The target was a DUF2284 domain-containing protein from Eubacteriaceae, possibly a single domain of it. Its binding site combined aromatic loop residues with parts of nearby helices and a short stretch of strand.

Target sequence: MEAIVDVVQGKISNYNQIDKDSIILSDEVRNLCEKNYCGSYGKNWVCPPAIENLDSIRDTFENYNNFMVLHEVYELNDSYDWEGMVNSAKDFQEKLLSVKKGFGKDFDFKIFGVGACSLCKTCTYPEDKPCRRPEDKIISLEASGIDVMSLMKDNNLQYNNGPNTVTYIGGILY

Starting 72-residue minibinder: SEAERLEREMRDFLDELEEIAKEEGVDPDLAREAKDKWLERFQNVPDPDEDLLSQHRQAAHEFFRQRFGVLQ

This is the structural model for those sequences.
Amino acid sequence: MEAIVDVVQGKISNYNQIDKDSIILSDEVRNLCEKNYCGSYGKNWVCPPAIENLDSIRDTFENYNNFMVLHEVYELNDSYDWEGMVNSAKDFQEKLLSVKKGFGKDFDFKIFGVGACSLCKTCTYPEDKPCRRPEDKIISLEASGIDVMSLMKDNNLQYNNGPNTVTYIGGILY
Amino acid sequence: SEAERLEREMRDFLDELEEIAKEEGVDPDLAREAKDKWLERFQNVPDPDEDLLSQHRQAAHEFFRQRFGVLQ
């Protein structure tokens, strides 16, 4: 039994190893982050421009052989339940942090999540001060240049799980 | 006012998502309905701020991606 499964099992409901080389890191996806559609660009330590450029992330990917997709489906009160989506994203981020902390300090891995950082009430990045929780921050798949929809589709994983649901996706390089 | 600025930003964002969805083959009536619903939800929250705008943009963006299959 792989050590990674021991850590993930019981913390995340759905996990699937995929071919790491099937993952496309796209400048187009990264550039969409820079257009600030979500409003978080330049405002925290896990969004551009604070994070490393895409070529550096590509180099990181080359240092690992395996990738595991982590995903959860959340029920919503209705299809436009923004509060439910925000709360579910926070819950998923907490699960990812739990997974990250579950690895031994000698285990070489990189974890990716969803959305902007929500660890602190106010991020130090706009104040030009160091991150308060540097070991806990998790950058998103999209900020890393990964088209999450294509990743799920190309690996026969279901991204749209029906009305009144939302699916959040993260991943582990190992 | 600040609230009017934030609502305009949300509307402009949702207009863009609607147009992308229509360009990618989503039923125009469904795309418009989604835009109208997401805008209404933002309008119904009192005293909005930048964080609320960000939360609504993220939620609407995720909806368009997962339900309509629109890439951003």

All structures and effects described here were computed, and none was confirmed by experiment.

Initially, the binder's first helix met target Y37, and its second lay against target Y80 and W82. The third ran past target W82 and M85 toward E142 and the segment from Y159 to T167. Each design was compared with the parent sequence, meaning the best found up to that point.

Carrying R to H at position 67, the binder was predicted to bind much like the parent sequence. This third-helix arginine had hydrogen bonded to target S79 and rested against P163. Histidine bonded instead to target N160 and the backbone of T165, so one set of polar contacts may have compensated for the other. The mutation was not kept.

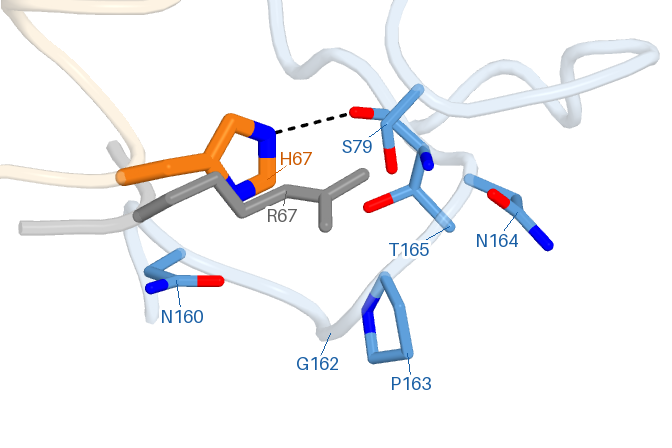
R to H at position 67, with the old side chain gray, the new one orange, and target residues including S79, N160 and T165 blue. Throughout, dashed lines are the polar contacts of just the one model drawn; the text counts only contacts that most of the models share.

Computationally, the design carrying L to E at position 52, Q to I at position 66 and R to F at position 67 bound far less favorably than the parent sequence and was discarded. It could not be placed reliably on the target, leaving only the old contacts as evidence. Glutamate put a charge where leucine had met target W82, while isoleucine could not reproduce the glutamine side chain's hydrogen bond to the backbone of target T167. Either might have contributed.

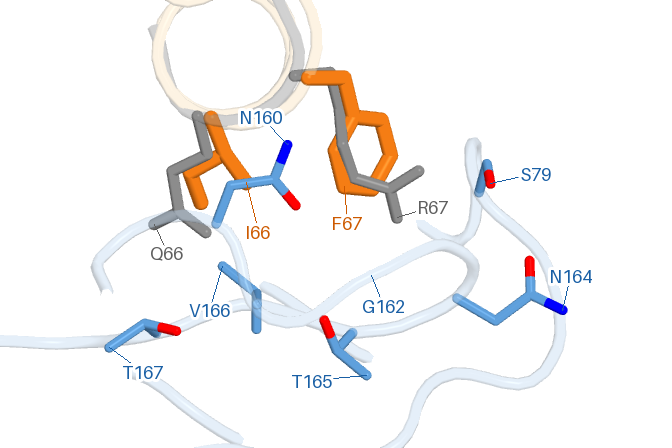
Q to I at position 66 and R to F at position 67, overlaid on the parent's pose near target S79, N160 and T167.

Per the model, R to N at position 67 probably left recognition of the target intact, and the parent sequence stood. The shorter asparagine only grazed target N160, and binder Q66 no longer lay against target T167. The arginine's contacts therefore seemed dispensable.

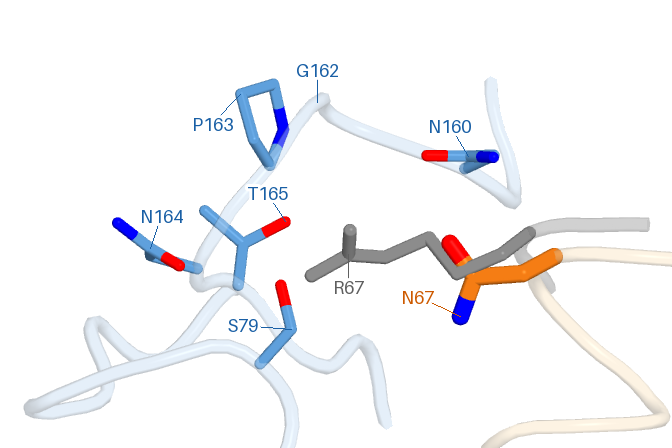
R to N at position 67, near target S79, N160 and P163.

With E to R at position 16, L to F at position 52 and R to E at position 65 in place, predicted binding fell, and the design was dropped. Position 16 lost its hydrogen bond to target Y37, whereas position 52 stayed against target W82. Position 65 exchanged a salt bridge to target E142 for a negative charge close to both E142 and D147. Repulsion was a plausible cause, though it was not tested separately.

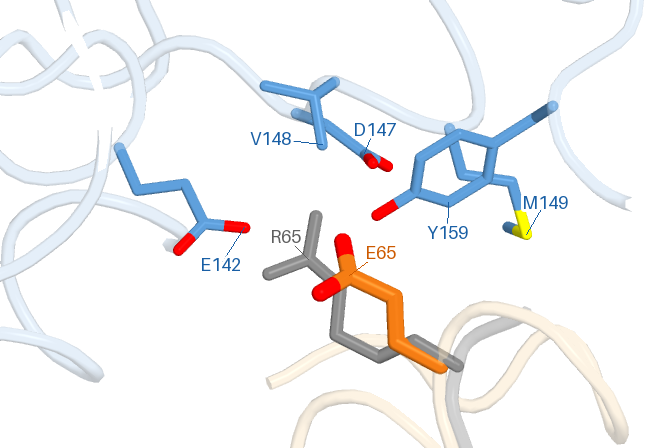
R to E at position 65, near target E142, D147 and Y159.

It seemed from the prediction that Q to M at position 58, Q to M at position 66 and R to T at position 67 left affinity lower, so none was retained. Position 58 shifted from target C38 to V86, and the threonine found no lasting partner. Methionine at 66 lay against target N160 and T165 but lacked the amide that had bonded to the T167 backbone, a loss that nonpolar contact may not have repaid.

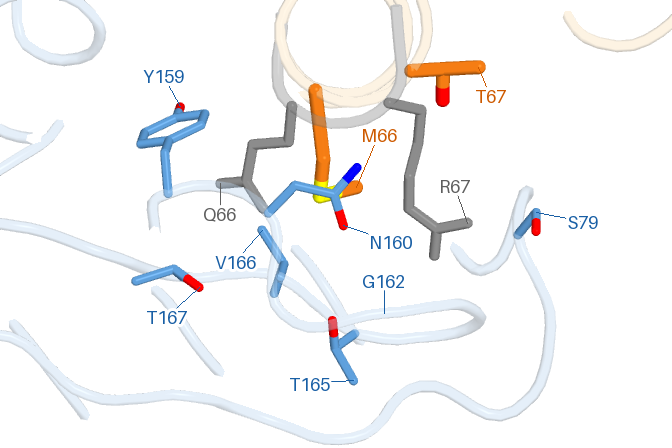
Q to M at position 66 and R to T at position 67, near target S79, N160, T165 and T167.

Grafting R to Y at position 41, A to T at position 59 and R to N at position 65 onto the parent sequence greatly loosened its modelled grip, and the design was rejected. The tyrosine still touched target Y80, the threonine W82 and M85, and the asparagine Y159. However, the salt bridges to target D78 and E142 disappeared, along with both arginines' hydrogen bonds. Lost charge pairing was a likely contributor, although the bulkier residue at 59 could also have mattered.

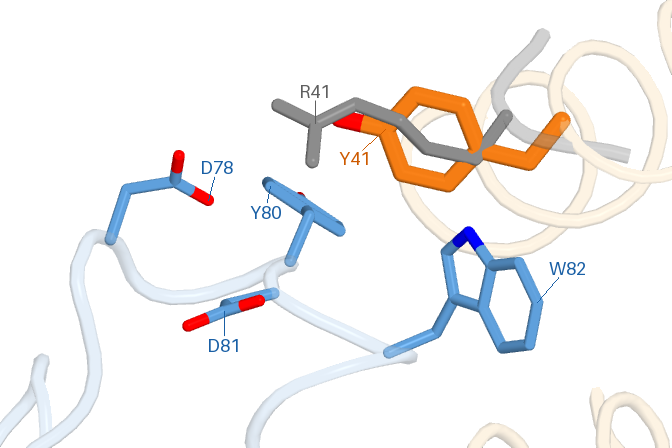
R to Y at position 41, near target D78, Y80 and W82.

Carrying K to Q at position 37, W to F at position 38 and L to F at position 71, the binder was probably no different in predicted strength from the parent sequence, which was retained. Position 37 stayed on target Y80, and position 71 moved from target M149 to L32. The smaller ring at 38 gave up target W82 and M85, but binder R41 and F63 respectively picked them up, perhaps offsetting the loss.

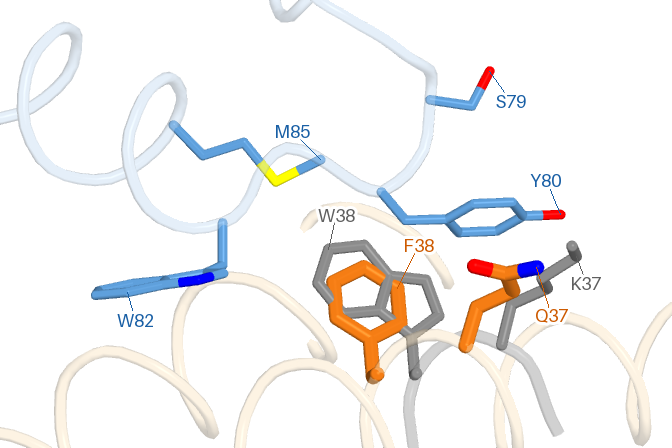
K to Q at position 37 and W to F at position 38, near target Y80, W82 and M85.

Computationally, the design carrying Q to N at position 66 bound less favorably than the parent sequence and was set aside. Asparagine offered the same amide on a side chain one carbon shorter. It bonded to the backbone of target T165 instead of T167 and no longer lay against V166 or T167. Because this mutation came alone, it suggested that reach mattered here as well as polarity.

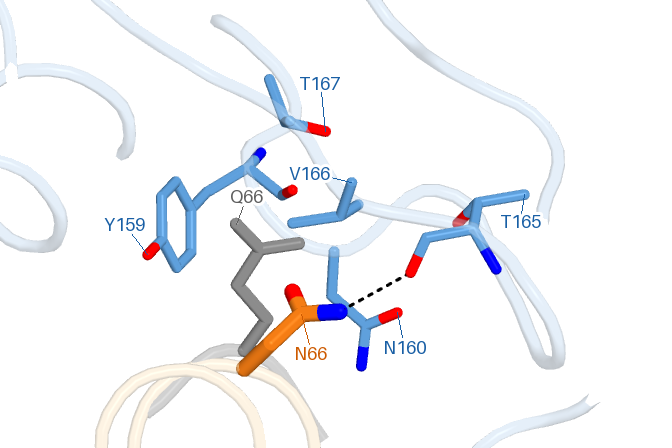
Q to N at position 66, near target T165, V166 and T167.

Per the model, S to G at position 54, R to K at position 65 and L to F at position 71 probably enhanced recognition of the target. Glycine surrendered a hydrogen bond to the backbone of target C38, and lysine kept the salt bridge to target E142 while losing the bond to Y159. Position 71, in the binder's tail, left target M149 for V29, L32 and D147. The ring's broader nonpolar contact may have helped, but the same mutation had brought no net gain with other partners. All three entered the new parent sequence.

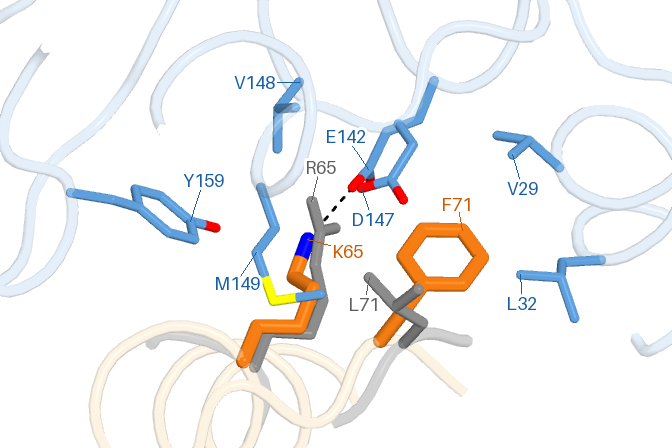
R to K at position 65 and L to F at position 71, near target V29, L32, E142 and D147.

With E to L at position 62 in place, predicted binding rose. Glutamate had hydrogen bonded to target Y159 while lying against M85 and Y168. Leucine gave up that bond, kept the other contacts and added target V166. These largely nonpolar surroundings probably suited a hydrocarbon better than a carboxylate, which is costly to withdraw from water. The mutation was carried forward.

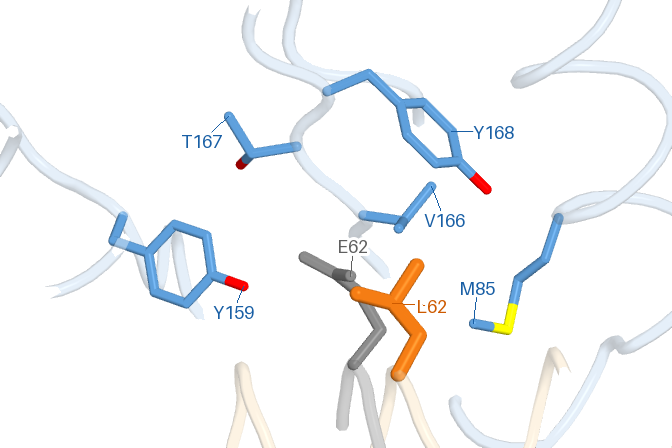
E to L at position 62, near target M85, Y159, V166 and Y168.

It seemed that F to A at position 63 left computed affinity about where it was, and the parent sequence stood. The ring had rested on target S79 and Y80, whereas alanine merely brushed M85. Binder R67 moved onto target S79 and bonded to its backbone, possibly making up for the missing ring.

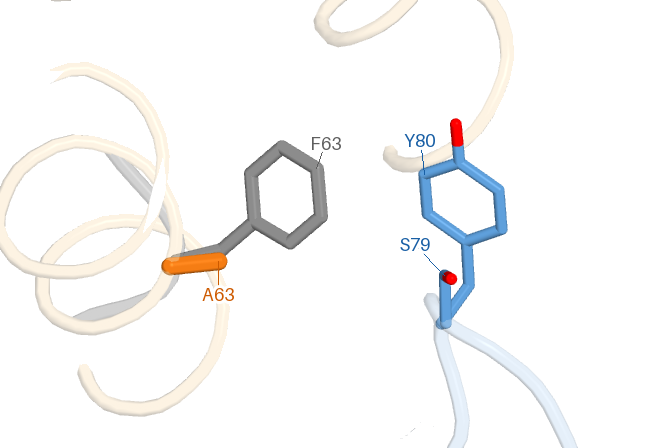
F to A at position 63, near target S79 and Y80.

Grafting K to L at position 22, H to F at position 56 and Q to N at position 66 onto the parent sequence loosened its predicted grip, so none was adopted. Position 22 had no persistent target contact in either form. Phenylalanine stayed against target W82 but could not hydrogen bond to it as histidine had. Asparagine again lost target V166 and T167, consistent with its earlier effect alone.

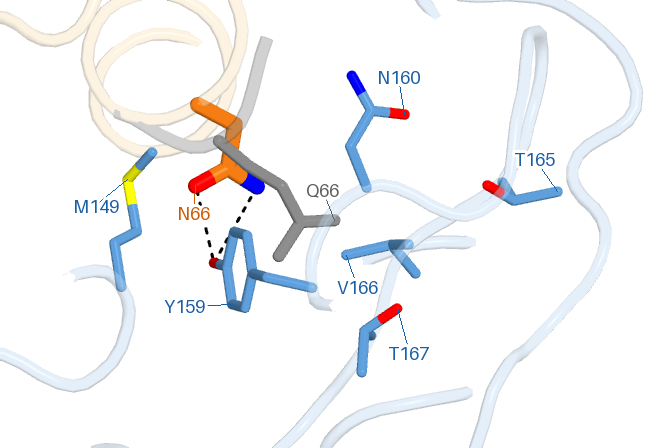
Q to N at position 66, near target Y159, V166 and T167.

Carrying K to R at position 37, the binder was expected to be about as strong as the parent sequence. Both long, positively charged side chains lay against target Y80, and arginine added no new contact. Lysine was retained.

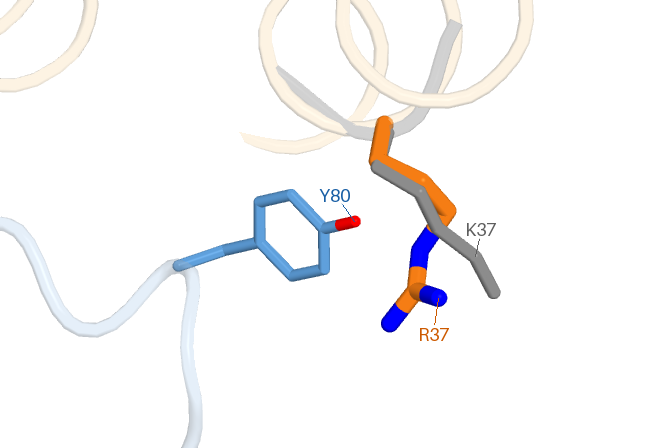
K to R at position 37, beside target Y80.

Computationally, the design carrying K to I at position 37, H to W at position 56 and L to H at position 62 bound much less favorably than the parent sequence and was abandoned. Isoleucine still met target Y80, and tryptophan met target W82 without the former hydrogen bond. Histidine at 62 bonded to the backbone of target T167 but lost V166. Renewed polarity at 62 or excess bulk at 56 could have been responsible, but their effects were not separated.

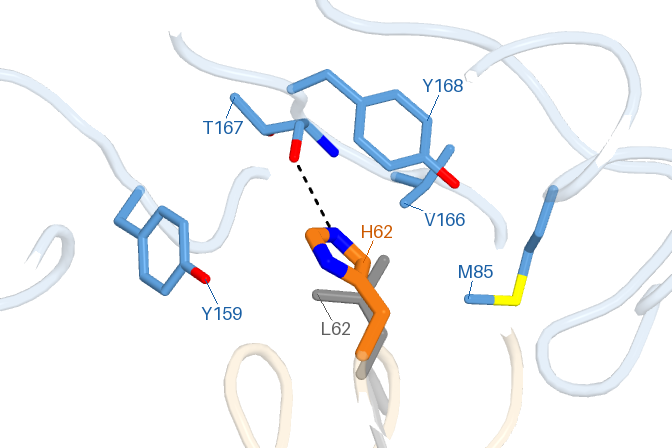
L to H at position 62, near target M85, V166, T167 and Y168.

Per the model, F to H at position 13, K to R at position 65 and F to L at position 71 probably impaired recognition of the target, and the parent sequence was kept. Position 13 still touched target Y37, and the salt bridge from 65 to target E142 survived. Leucine at 71, however, held none of the ring's contacts with target E28, V29, L32 and D147. This supported a role for the phenylalanine without isolating it.

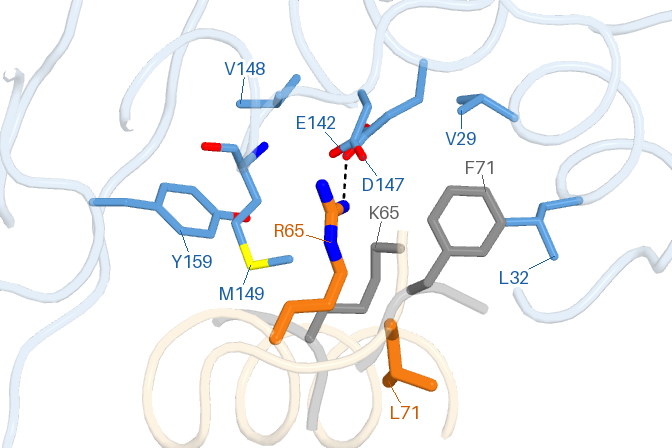
K to R at position 65 and F to L at position 71, near target V29, L32, E142 and D147.

With Q to L at position 55 in place, predicted binding stayed level, and the mutation was not taken up. Both side chains lay against target W82 and V86, so greater hydrophobicity apparently offered little here.

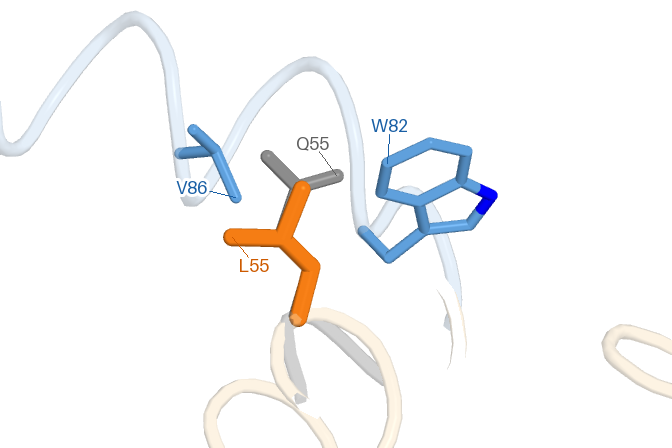
Q to L at position 55, near target W82 and V86.

The best design overall combined S to G at position 54, E to L at position 62, R to K at position 65 and L to F at position 71. It was predicted to bind far better than the starting minibinder, with a confidently modelled interface.

Final sequence: SEAERLEREMRDFLDELEEIAKEEGVDPDLAREAKDKWLERFQNVPDPDEDLLGQHRQAAHLFFKQRFGVFQ

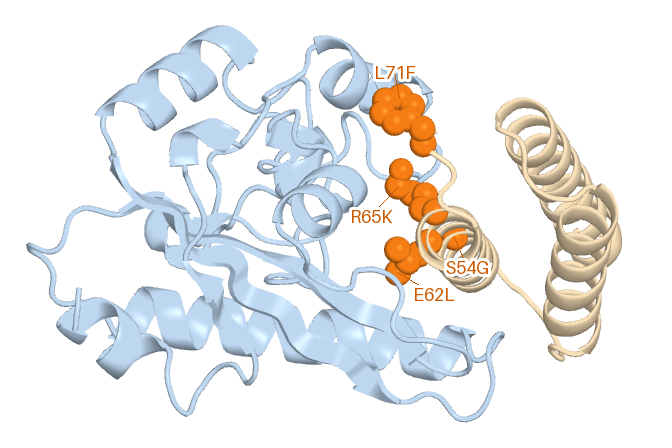
The final complex, with the target pale blue, the binder pale orange and the side chains that differ from the start as orange spheres.

Taken together, the predictions favored a binder whose third helix carried most of the interface. The clearest preferences, each isolated by a single mutation, were leucine at 62 against target M85, V166 and Y168, and glutamine at 66 reaching the backbone of target T167. Combined mutations pointed less directly to positive charges at 41 and 65, facing target D78 and E142, and to phenylalanine at 71 against target V29 and L32. The favored design also surrounded target W82 with binder W38, L52, a hydrogen-bonding H56 and a small A59, while its first helix covered target Y37.

Binder positions 37, 55, 63 and 67 each tolerated at least some change. The predictions argued against shortening or removing the amide side chain at 66 and against a charged or polar residue at 62. More tentatively, they disfavored larger aromatic residues at 56, the loss of either salt bridge, and an acidic side chain facing target E142 and D147.